Interviewer: How does a nanobody grip a site that mixes exposed rings and greasy side chains with polar groups and strand edges, all of which give up water when covered?

Designer: It has to repay that loss with close packing and hydrogen bonds. Here the target is a cyanovirin-N domain-containing protein from Purpureocillium. All the structures are models, so every effect on binding is a prediction.

Interviewer: The target sequence is: MLPVTLTPTAMLGLFAAAAAQLTSQCQFVRFSPGFDPNDPISYTARCARVPGEPAEVCSELRLEHCFTNNDGSLGAAIDDNAERFTSSCPSCNVDSSGTIMFCICERLSKSYVYTSIRLGDFITVHDGLLACTTTVARQISECPVSWIGGPPRRRHFVG

The starting nanobody is: QVQLVESVGGLVQPGDSLRLSCAASGPGVRIYGMAWFRQVPGKEREFVSHIMRDGKTFYADSVEGRFTISRDSAKRTVYLQMNTLAPEDTAAYYCAAWYSYYSGGGEEYYPISWGQGTLVTVSS

Predicted starting complex, target first:
Amino acid sequence: MLPVTLTPTAMLGLFAAAAAQLTSQCQFVRFSPGFDPNDPISYTARCARVPGEPAEVCSELRLEHCFTNNDGSLGAAIDDNAERFTSSCPSCNVDSSGTIMFCICERLSKSYVYTSIRLGDFITVHDGLLACTTTVARQISECPVSWIGGPPRRRHFVG
Amino acid sequence: QVQLVESVGGLVQPGDSLRLSCAASGPGVRIYGMAWFRQVPGKEREFVSHIMRDGKTFYADSVEGRFTISRDSAKRTVYLQMNTLAPEDTAAYYCAAWYSYYSGGGEEYYPISWGQGTLVTVSS
């Protein structure tokens, strides 16, 4: 059991470890921006069932219930009764590593702002399945292996 | 693969105007949106402007009213008209694209793609 009185360094280390689960256990596969109603906004990754072990699960997490738009700021949904952020954030994408999602979101004032969220702060891995507070991903039996929306580019292999 | 080719930037005086362009190309690529970002050394990359597939435009508060994003959809080129430039607009400007390809299994989306950046310097 960790001591109750953590040093500032220990607190920083705990935050870093907690934020690393998505990036440390998973390989980003695909992001769907949800422009097609038959292909809703979703995040797909191949994740180790147990950290450091070779057995992996491919899963697709639907994101519309994972986040909310709070006056132009993305945050975690607490439950699935919250308004879906996709109704007020019409344009989302991810960075090349699939770590940060960016959206153009409507504020209460009806103006638009660019906002982002670190996916690894809110997406967890449970027995290889992606999850957020409200949603557990569905397992995909044949994971896409295409470089289109899949594995990182050449610089990832170099670095 | 989408390729993004940006125009050359420049050195200008306060109050000047400058127009940047970025052409997106690639066989079979579909462009859903294009954007401009900028980065001052030592700071995070900052949103400037975005144009969506349907032509809707969005601006950061710091540039709204001074900068205009537009698009030539026939050429898949985005433009940034920068008016009333000030020293705080000095940055490397990056073009970005939202894009996909069709495959046998449907539309395949890619992560955001970036240009190499072009330097705009507004003398102080």
């Amino acid at each position: 059991m960790l001591p109750v009185t953590l040093t500032p360094t220990a607190m920083l280390g705990l935050f870093a470890a907690a934020a690393a689960q998505l990036t440390s256990q998973c390989q980003f596969v695909r992001f769907s921006p949800g422009f097609d109603p038959n292909d809703p906004i979703s995040y797909t990754a191949r994740c180790a069932r147990v950290p450091g072990e070779p057995a992996e699960v491919c899963s697709e997490l639907r994101l519309e219930h994972c986040f909310t738009n709070n006056d132009g700021s993305l945050g975690a949904a607490i439950d699935d009764n919250a308004e879906r952020f996709t109704s007020s954030c019409p344009s989302c994408n991810v960075d090349s590593s699939g770590t940060i999602m960016f959206c153009i979101c409507e504020r209460l004032s009806k103006s638009y702002v660019y906002t982002s969220i670190r996916l690894g702060d809110f997406i967890t891995v449970h027995d290889g399945l992606l999850a957020c507070t409200t949603t557990v991903a569905r397992q995909i039996s044949e994971c896409p292996v295409s470089w289109i929306g899949g594995p990182p580019r050449r610089r990832h292999f170099v670095g | 693969q989408v390729q993004l080719v940006e125009s050359v930037g420049g050195l200008v005086q306060p109050g000047d105007s400058l127009r940047l362009s970025c052409a997106a190309s690639g066989p079979g690529v579909r462009i859903y949106g294009m954007a401009w970002f900028r980065q001052v050394p030592g700071k995070e990359r900052e949103f400037v402007s975005h144009i969506m597939r349907d032509g809707k435009t969005f601006y950061a508060d710091s540039v709204e009213g001074r900068f205009t994003i537009s698009r030539d959809s026939a050429k898949r080129t985005v433009y940034l008209q920068m008016n009333t430039l000030a020293p705080e607009d000095t940055a490397a400007y990056y073009c970005a694209a939202w894009y996909s390809y069709y495959s046998g299994g449907g539309e395949e989306y890619y992560p955001i793609s970036w240009g190499q950046g072009t330097l705009v310097t507004v003398s102080s």

Numbering runs sequentially along each chain, with no antibody scheme. What does the first trial, Y99N/Y109L in CDR3, do?

Designer: Predicted binding is weaker, with no reliable pose. The binder's Tyr99 has no lasting contact, but Tyr109 rests against target Pro33. Losing that ring may matter, though the swaps aren't separated.

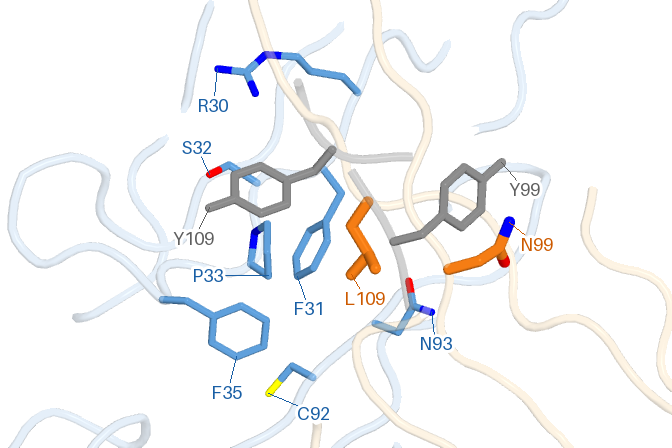
Y99N/Y109L near target Arg30, Pro33 and Phe35, with old side chains gray, new ones orange and target residues blue. Each close-up shows one of several predicted models, with close polar atoms joined by dashes; the text goes by what most predictions agree on, which may be fewer bonds.

Interviewer: And F58W/Y110F, in CDR2 and CDR3?

Designer: Predicted binding is about the same. Trp58 keeps target Tyr112 and adds Pro90, which the binder's Met52 releases. Phe110 trades packing on target Trp147 for a backbone hydrogen bond to Asn93. Gains and losses may cancel, and the parent sequence stays.

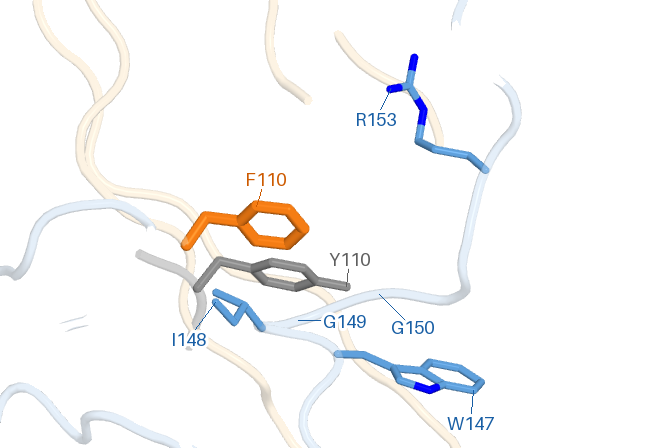
Y110F beside target Trp147 and Ile148.

Interviewer: What about Y59F/I112F, in the same loops?

Designer: Predicted binding hardly changes, so neither is kept. Binder position 59 only grazes target Tyr112 either way. In a shifted pose, the binder's Phe112 lies against target Asn93, Val94 and Phe102, but Ile112's backbone bond to Val94 is gone.

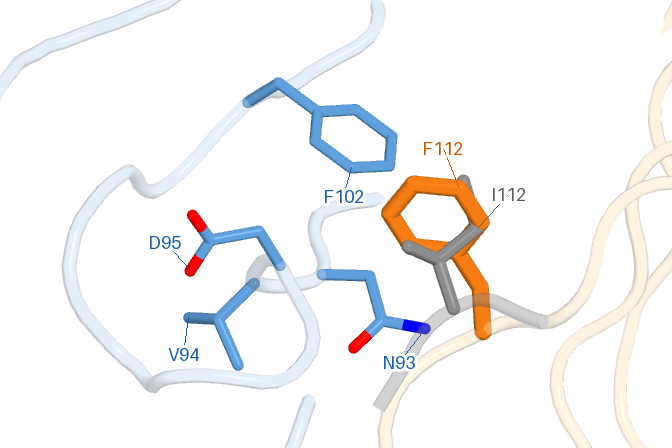
I112F with target Asn93, Val94 and Phe102.

Interviewer: How does R53W/E107L fare?

Designer: It is predicted to bind more tightly and becomes the parent sequence. In CDR2, Arg53 merely brushes target Phe35, whereas Trp53 packs against it. In CDR3, Glu107 hardly reaches target Arg30, while Leu107 bonds to it through the backbone. A ring plausibly suits Phe35, but either swap could be responsible.

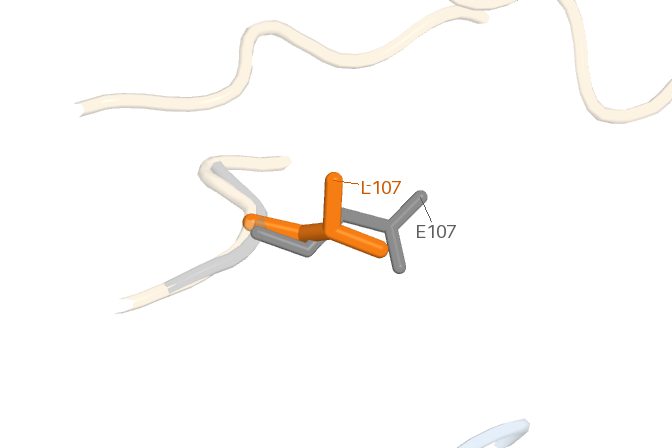
E107L, with no target residue close enough to draw.

Interviewer: What happens with Y99R/Y101P in CDR3?

Designer: Predicted binding is much weaker. Position 99 still has no stable partner, and Pro101 loses Tyr101's contact with target Trp147. The pose moves, taking the binder's Tyr109 off Pro33 and Pro111 off Asp95. Proline removes a ring and restricts the backbone, which may reshape the loop.

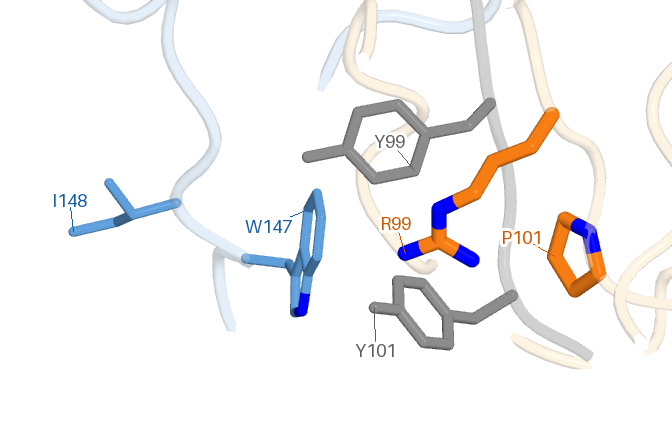
Y99R/Y101P with target Trp147 and Ile148.

Interviewer: And Y32L in CDR1, combined as Y32L/Y109H/Y110N?

Designer: That variant is predicted to bind far more weakly, and its placement is uncertain. In the parent sequence, Tyr32 covers target Phe35, Tyr109 covers Pro33, and Tyr110 touches Ile148 and Trp147, hydrogen bonding to the latter. Smaller side chains probably cannot replace so much aromatic surface.

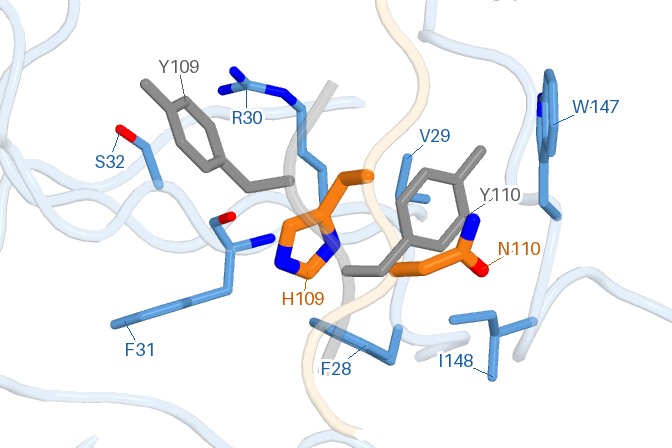
Y109H/Y110N laid onto the earlier pose, near target Arg30, Trp147 and Ile148.

Interviewer: What comes of F58L/Y59F/S103G?

Designer: Predicted binding is much stronger, and all three swaps enter the parent sequence. Leu58 gives up target Pro90 but keeps Tyr112, and Phe59 now forms a backbone-to-backbone hydrogen bond with Tyr112. The binder's Trp98 gains Phe35 and Ser91, while Met52 and Trp53 leave Phe35. Position 103, in CDR3, has no steady contact before or after. Y59F made no such bond in the third trial, so perhaps the smaller Leu58 lets the backbones meet.

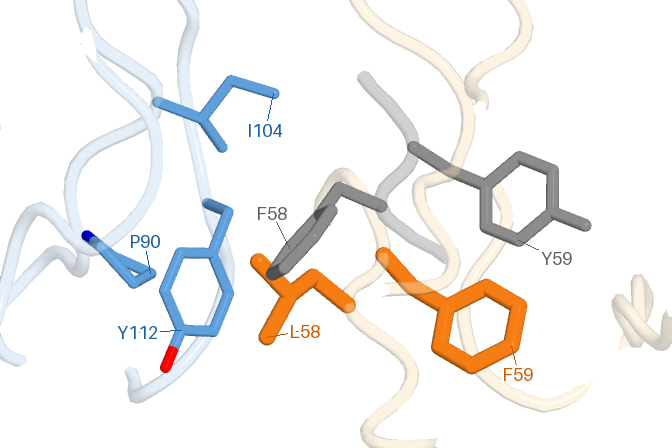
F58L/Y59F with target Pro90, Ile104 and Tyr112.

Interviewer: What about the reversals L58F/F59Y/L107E?

Designer: They give weaker predicted binding. Phe58 regains target Pro90, but Tyr59 loses the backbone bond to Tyr112, and the binder's Trp98 stops packing against Ser91 and Ile104, though it hydrogen bonds to Ser91. Glu107 retains the backbone bond to Arg30, so that bond doesn't require leucine.

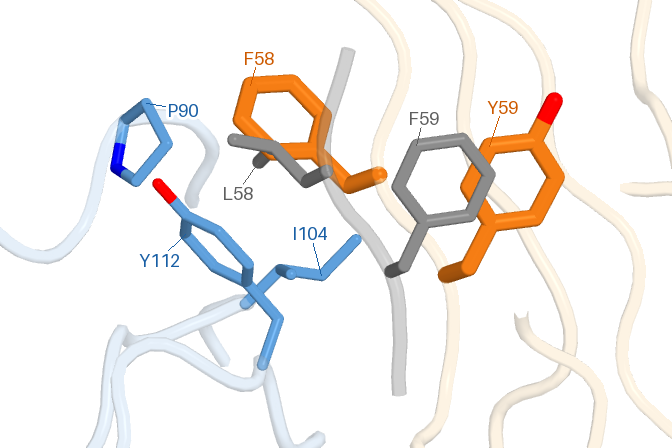
L58F/F59Y with target Pro90, Ile104 and Tyr112.

Interviewer: How about E108D/Y109Q in CDR3?

Designer: Predicted binding is far weaker, without a dependable pose. In the parent sequence, Glu108 leans on target Trp147, and Tyr109 on Pro33 and Phe35. Aspartate is shorter and glutamine more polar, so both plausibly cover these rings poorly.

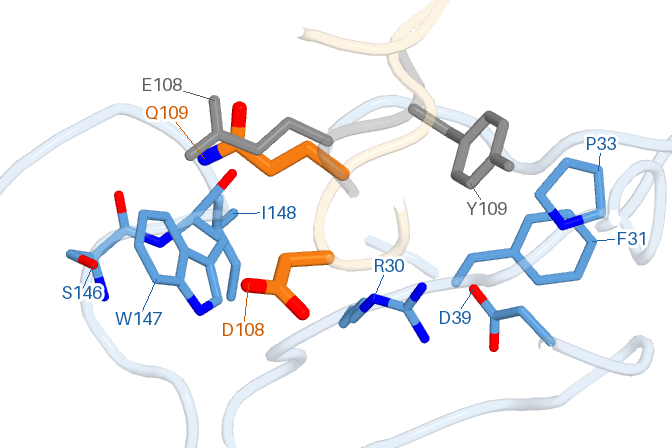
E108D/Y109Q near target Arg30, Pro33 and Trp147.

Interviewer: And F59Y/I112A?

Designer: This pair is predicted to bind much more weakly. Tyr59 again loses the backbone bond. The binder's Ile112 fits against target Asn93 and Tyr114, whereas Ala112 scarcely reaches Asn93. The pose shifts, and Trp98 leaves Phe35, Ser91 and Ile104 for Asn93. Alanine may be too small to brace this arrangement.

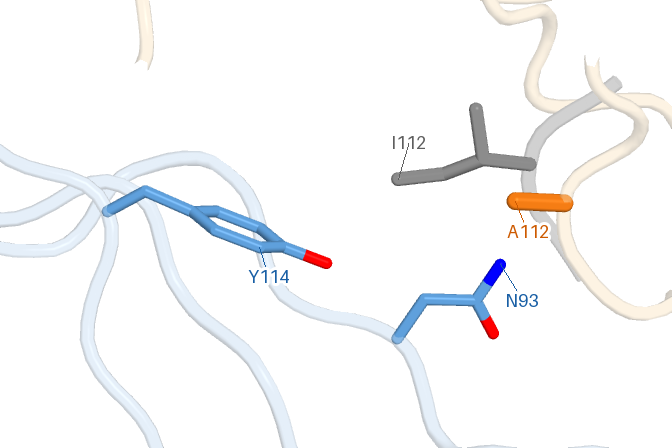
I112A with target Asn93 and Tyr114.

Interviewer: What does W98F/P111K do in CDR3?

Designer: It leaves predicted binding roughly level and isn't kept. Phe98 only skims target Ser91 and Ile104, and Lys111 gives up Pro111's contact with Ser96. In the shifted pose, the binder's Tyr101 meets Ile148, and Leu107 packs against Arg30 and Pro144, which may compensate.

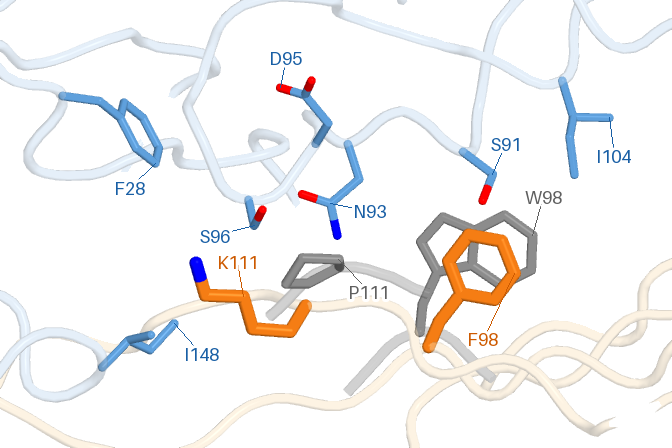
W98F/P111K with target Ser91, Asn93, Ser96 and Ile104.

Interviewer: And F59Y/W98L?

Designer: Much weaker binding is predicted, and no pose is trustworthy. The binder's Trp98 spans target Phe35, Ser91 and Ile104, which leucine is probably too small to do. Phe59, which bonds to Tyr112, also changes, so the cost may be shared.

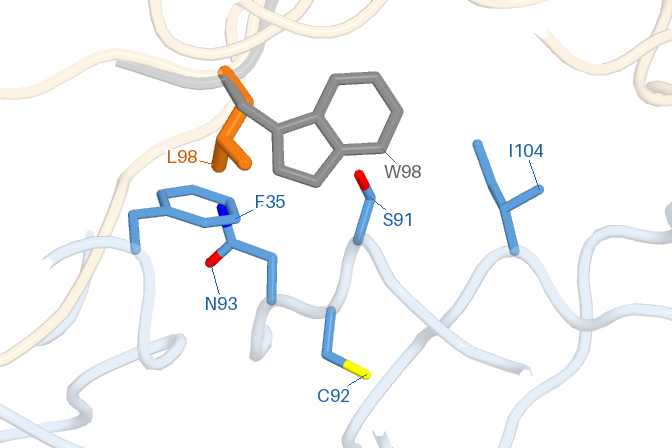
W98L laid onto the earlier pose, with target Phe35, Ser91 and Ile104.

Interviewer: Where does F59T/L107R/P111Q lead?

Designer: To far weaker predicted binding. Thr59 loses hold of target Tyr112, and Gln111 only brushes Asn93, Asp95 and Ser96. Arg107 forms salt bridges with Asp39 and Glu60 but sits near the like charges of Arg30 and Arg138, which may offset them. The pose also moves, pulling the binder's Trp98 off Phe35 and Ser91.

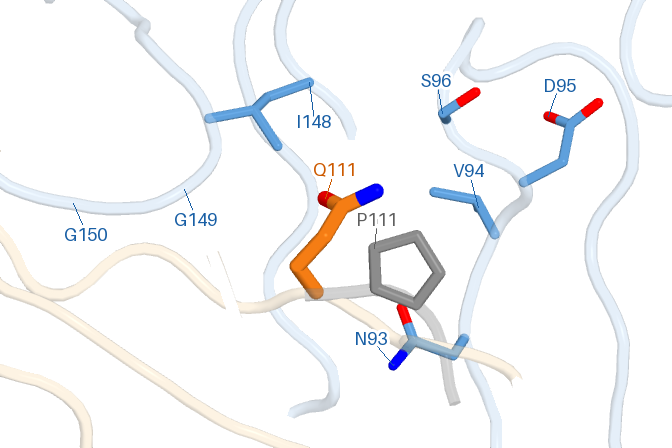
P111Q with target Asn93, Asp95 and Ser96.

Interviewer: What about E108P/P111K?

Designer: Predicted binding is stronger, making this the parent sequence. As the pose shifts, Pro108 leaves Glu108's place against target Trp147 and takes over the backbone bond to Arg30 from Leu107. Lys111 moves from Pro111's spot by Ser96 to Trp147, and the binder's Tyr109 trades Pro33 for Arg30 and Trp147. Proline may steady the loop, and lysine's long chain suits an indole face, but neither is isolated.

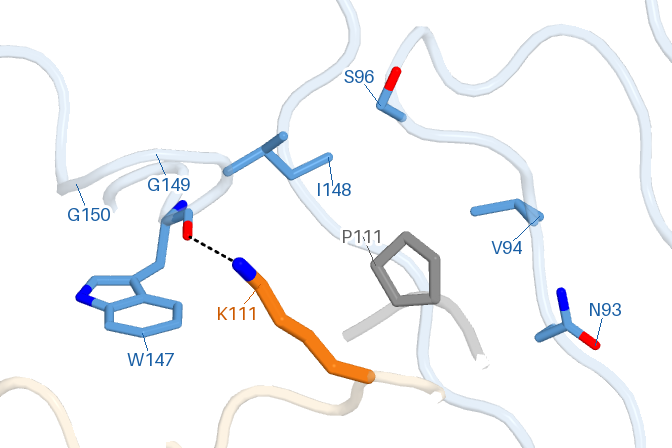
P111K with target Asn93, Ser96 and Trp147.

Interviewer: And Y32L/P108E?

Designer: It is predicted to bind more weakly. Leu32 still touches target Phe35, and Glu108 keeps the backbone bond to Arg30, but the binder's Tyr109 slips off Trp147. A looser loop or thinner coverage of Phe35 could explain it.

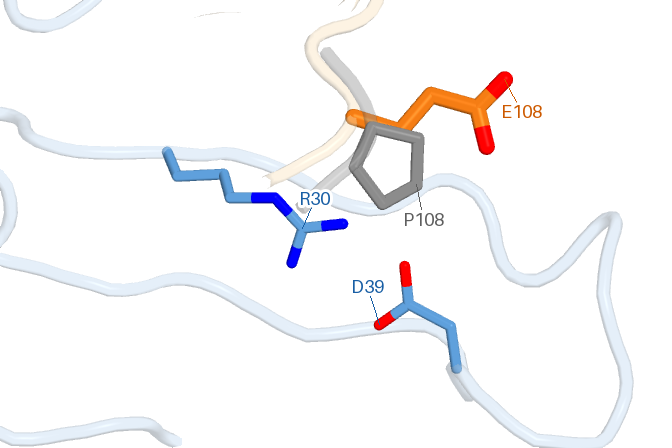
P108E with target Arg30 and Asp39.

Interviewer: How does Y101F/Y109S/Y110V turn out?

Designer: Predicted binding is much weaker, with no settled pose. The binder's Tyr101 only grazes target Trp147, so the other swaps are likelier causes. Tyr109 lies against Arg30, Val145 and Trp147 and bonds to Val145's backbone, while Tyr110 covers Ser32, Pro33 and Phe35. Serine and valine have far less reach.

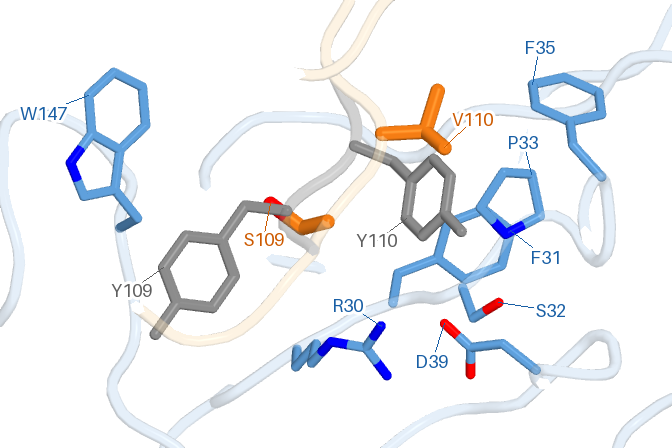
Y109S/Y110V laid onto the earlier pose, with target Arg30, Pro33, Phe35 and Trp147.

Interviewer: And Y109M/K111L?

Designer: Predicted binding is essentially unchanged, and the parent sequence stands. Met109 exchanges tyrosine's contacts for target Ser146, and Leu111 leaves Trp147, just brushing Asn93. The contacts don't explain this tolerance, but it suggests that position 109 can do without a ring.

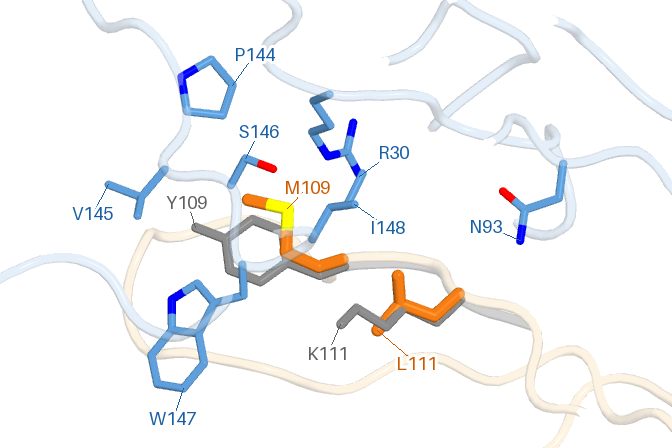
Y109M/K111L with target Arg30, Asn93, Ser146 and Trp147.

Interviewer: Which design is best overall?

Designer: The one carrying R53W/F58L/Y59F/S103G/E107L/E108P/P111K, which is predicted to bind far more tightly than the start, with a confidently modeled interface. Its sequence is: QVQLVESVGGLVQPGDSLRLSCAASGPGVRIYGMAWFRQVPGKEREFVSHIMWDGKTLFADSVEGRFTISRDSAKRTVYLQMNTLAPEDTAAYYCAAWYSYYGGGGLPYYKISWGQGTLVTVSS

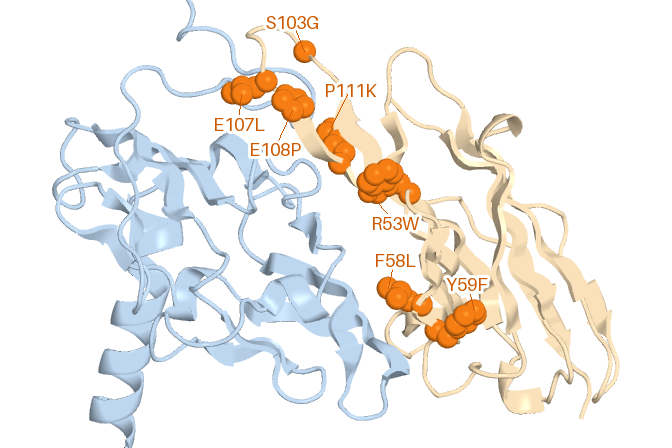
The final complex, with the target pale blue, the binder pale orange and side chains that differ from the start as orange spheres.

Interviewer: So what does this target want from a binder?

Designer: The predictions favor broad, mostly nonpolar packing anchored by backbone hydrogen bonds. Along the target's Tyr112 strand, they favor binder Leu58 with Phe59, backed by framework Phe37 and Phe47 against Tyr114 and Ile104, and His50 bonding to Ser91. Target Phe35 suits rings at binder positions 32, 98 and 110, with Trp98 also reaching Ser91 and Ile104.

Around target Arg30, Pro144 and Trp147, the favored binder loop has Leu107, Pro108, Tyr109 and Lys111, although methionine at 109 with leucine at 111 is tolerated. Binder position 112 seems to need bulk beside Asn93.

The predictions argue against small or polar replacements for the binder's 109 and 110 rings, leucine at 98, proline at 101, alanine at 112, arginine at 107 and undoing Phe59. These all come from combined swaps, so each individual preference is an inference.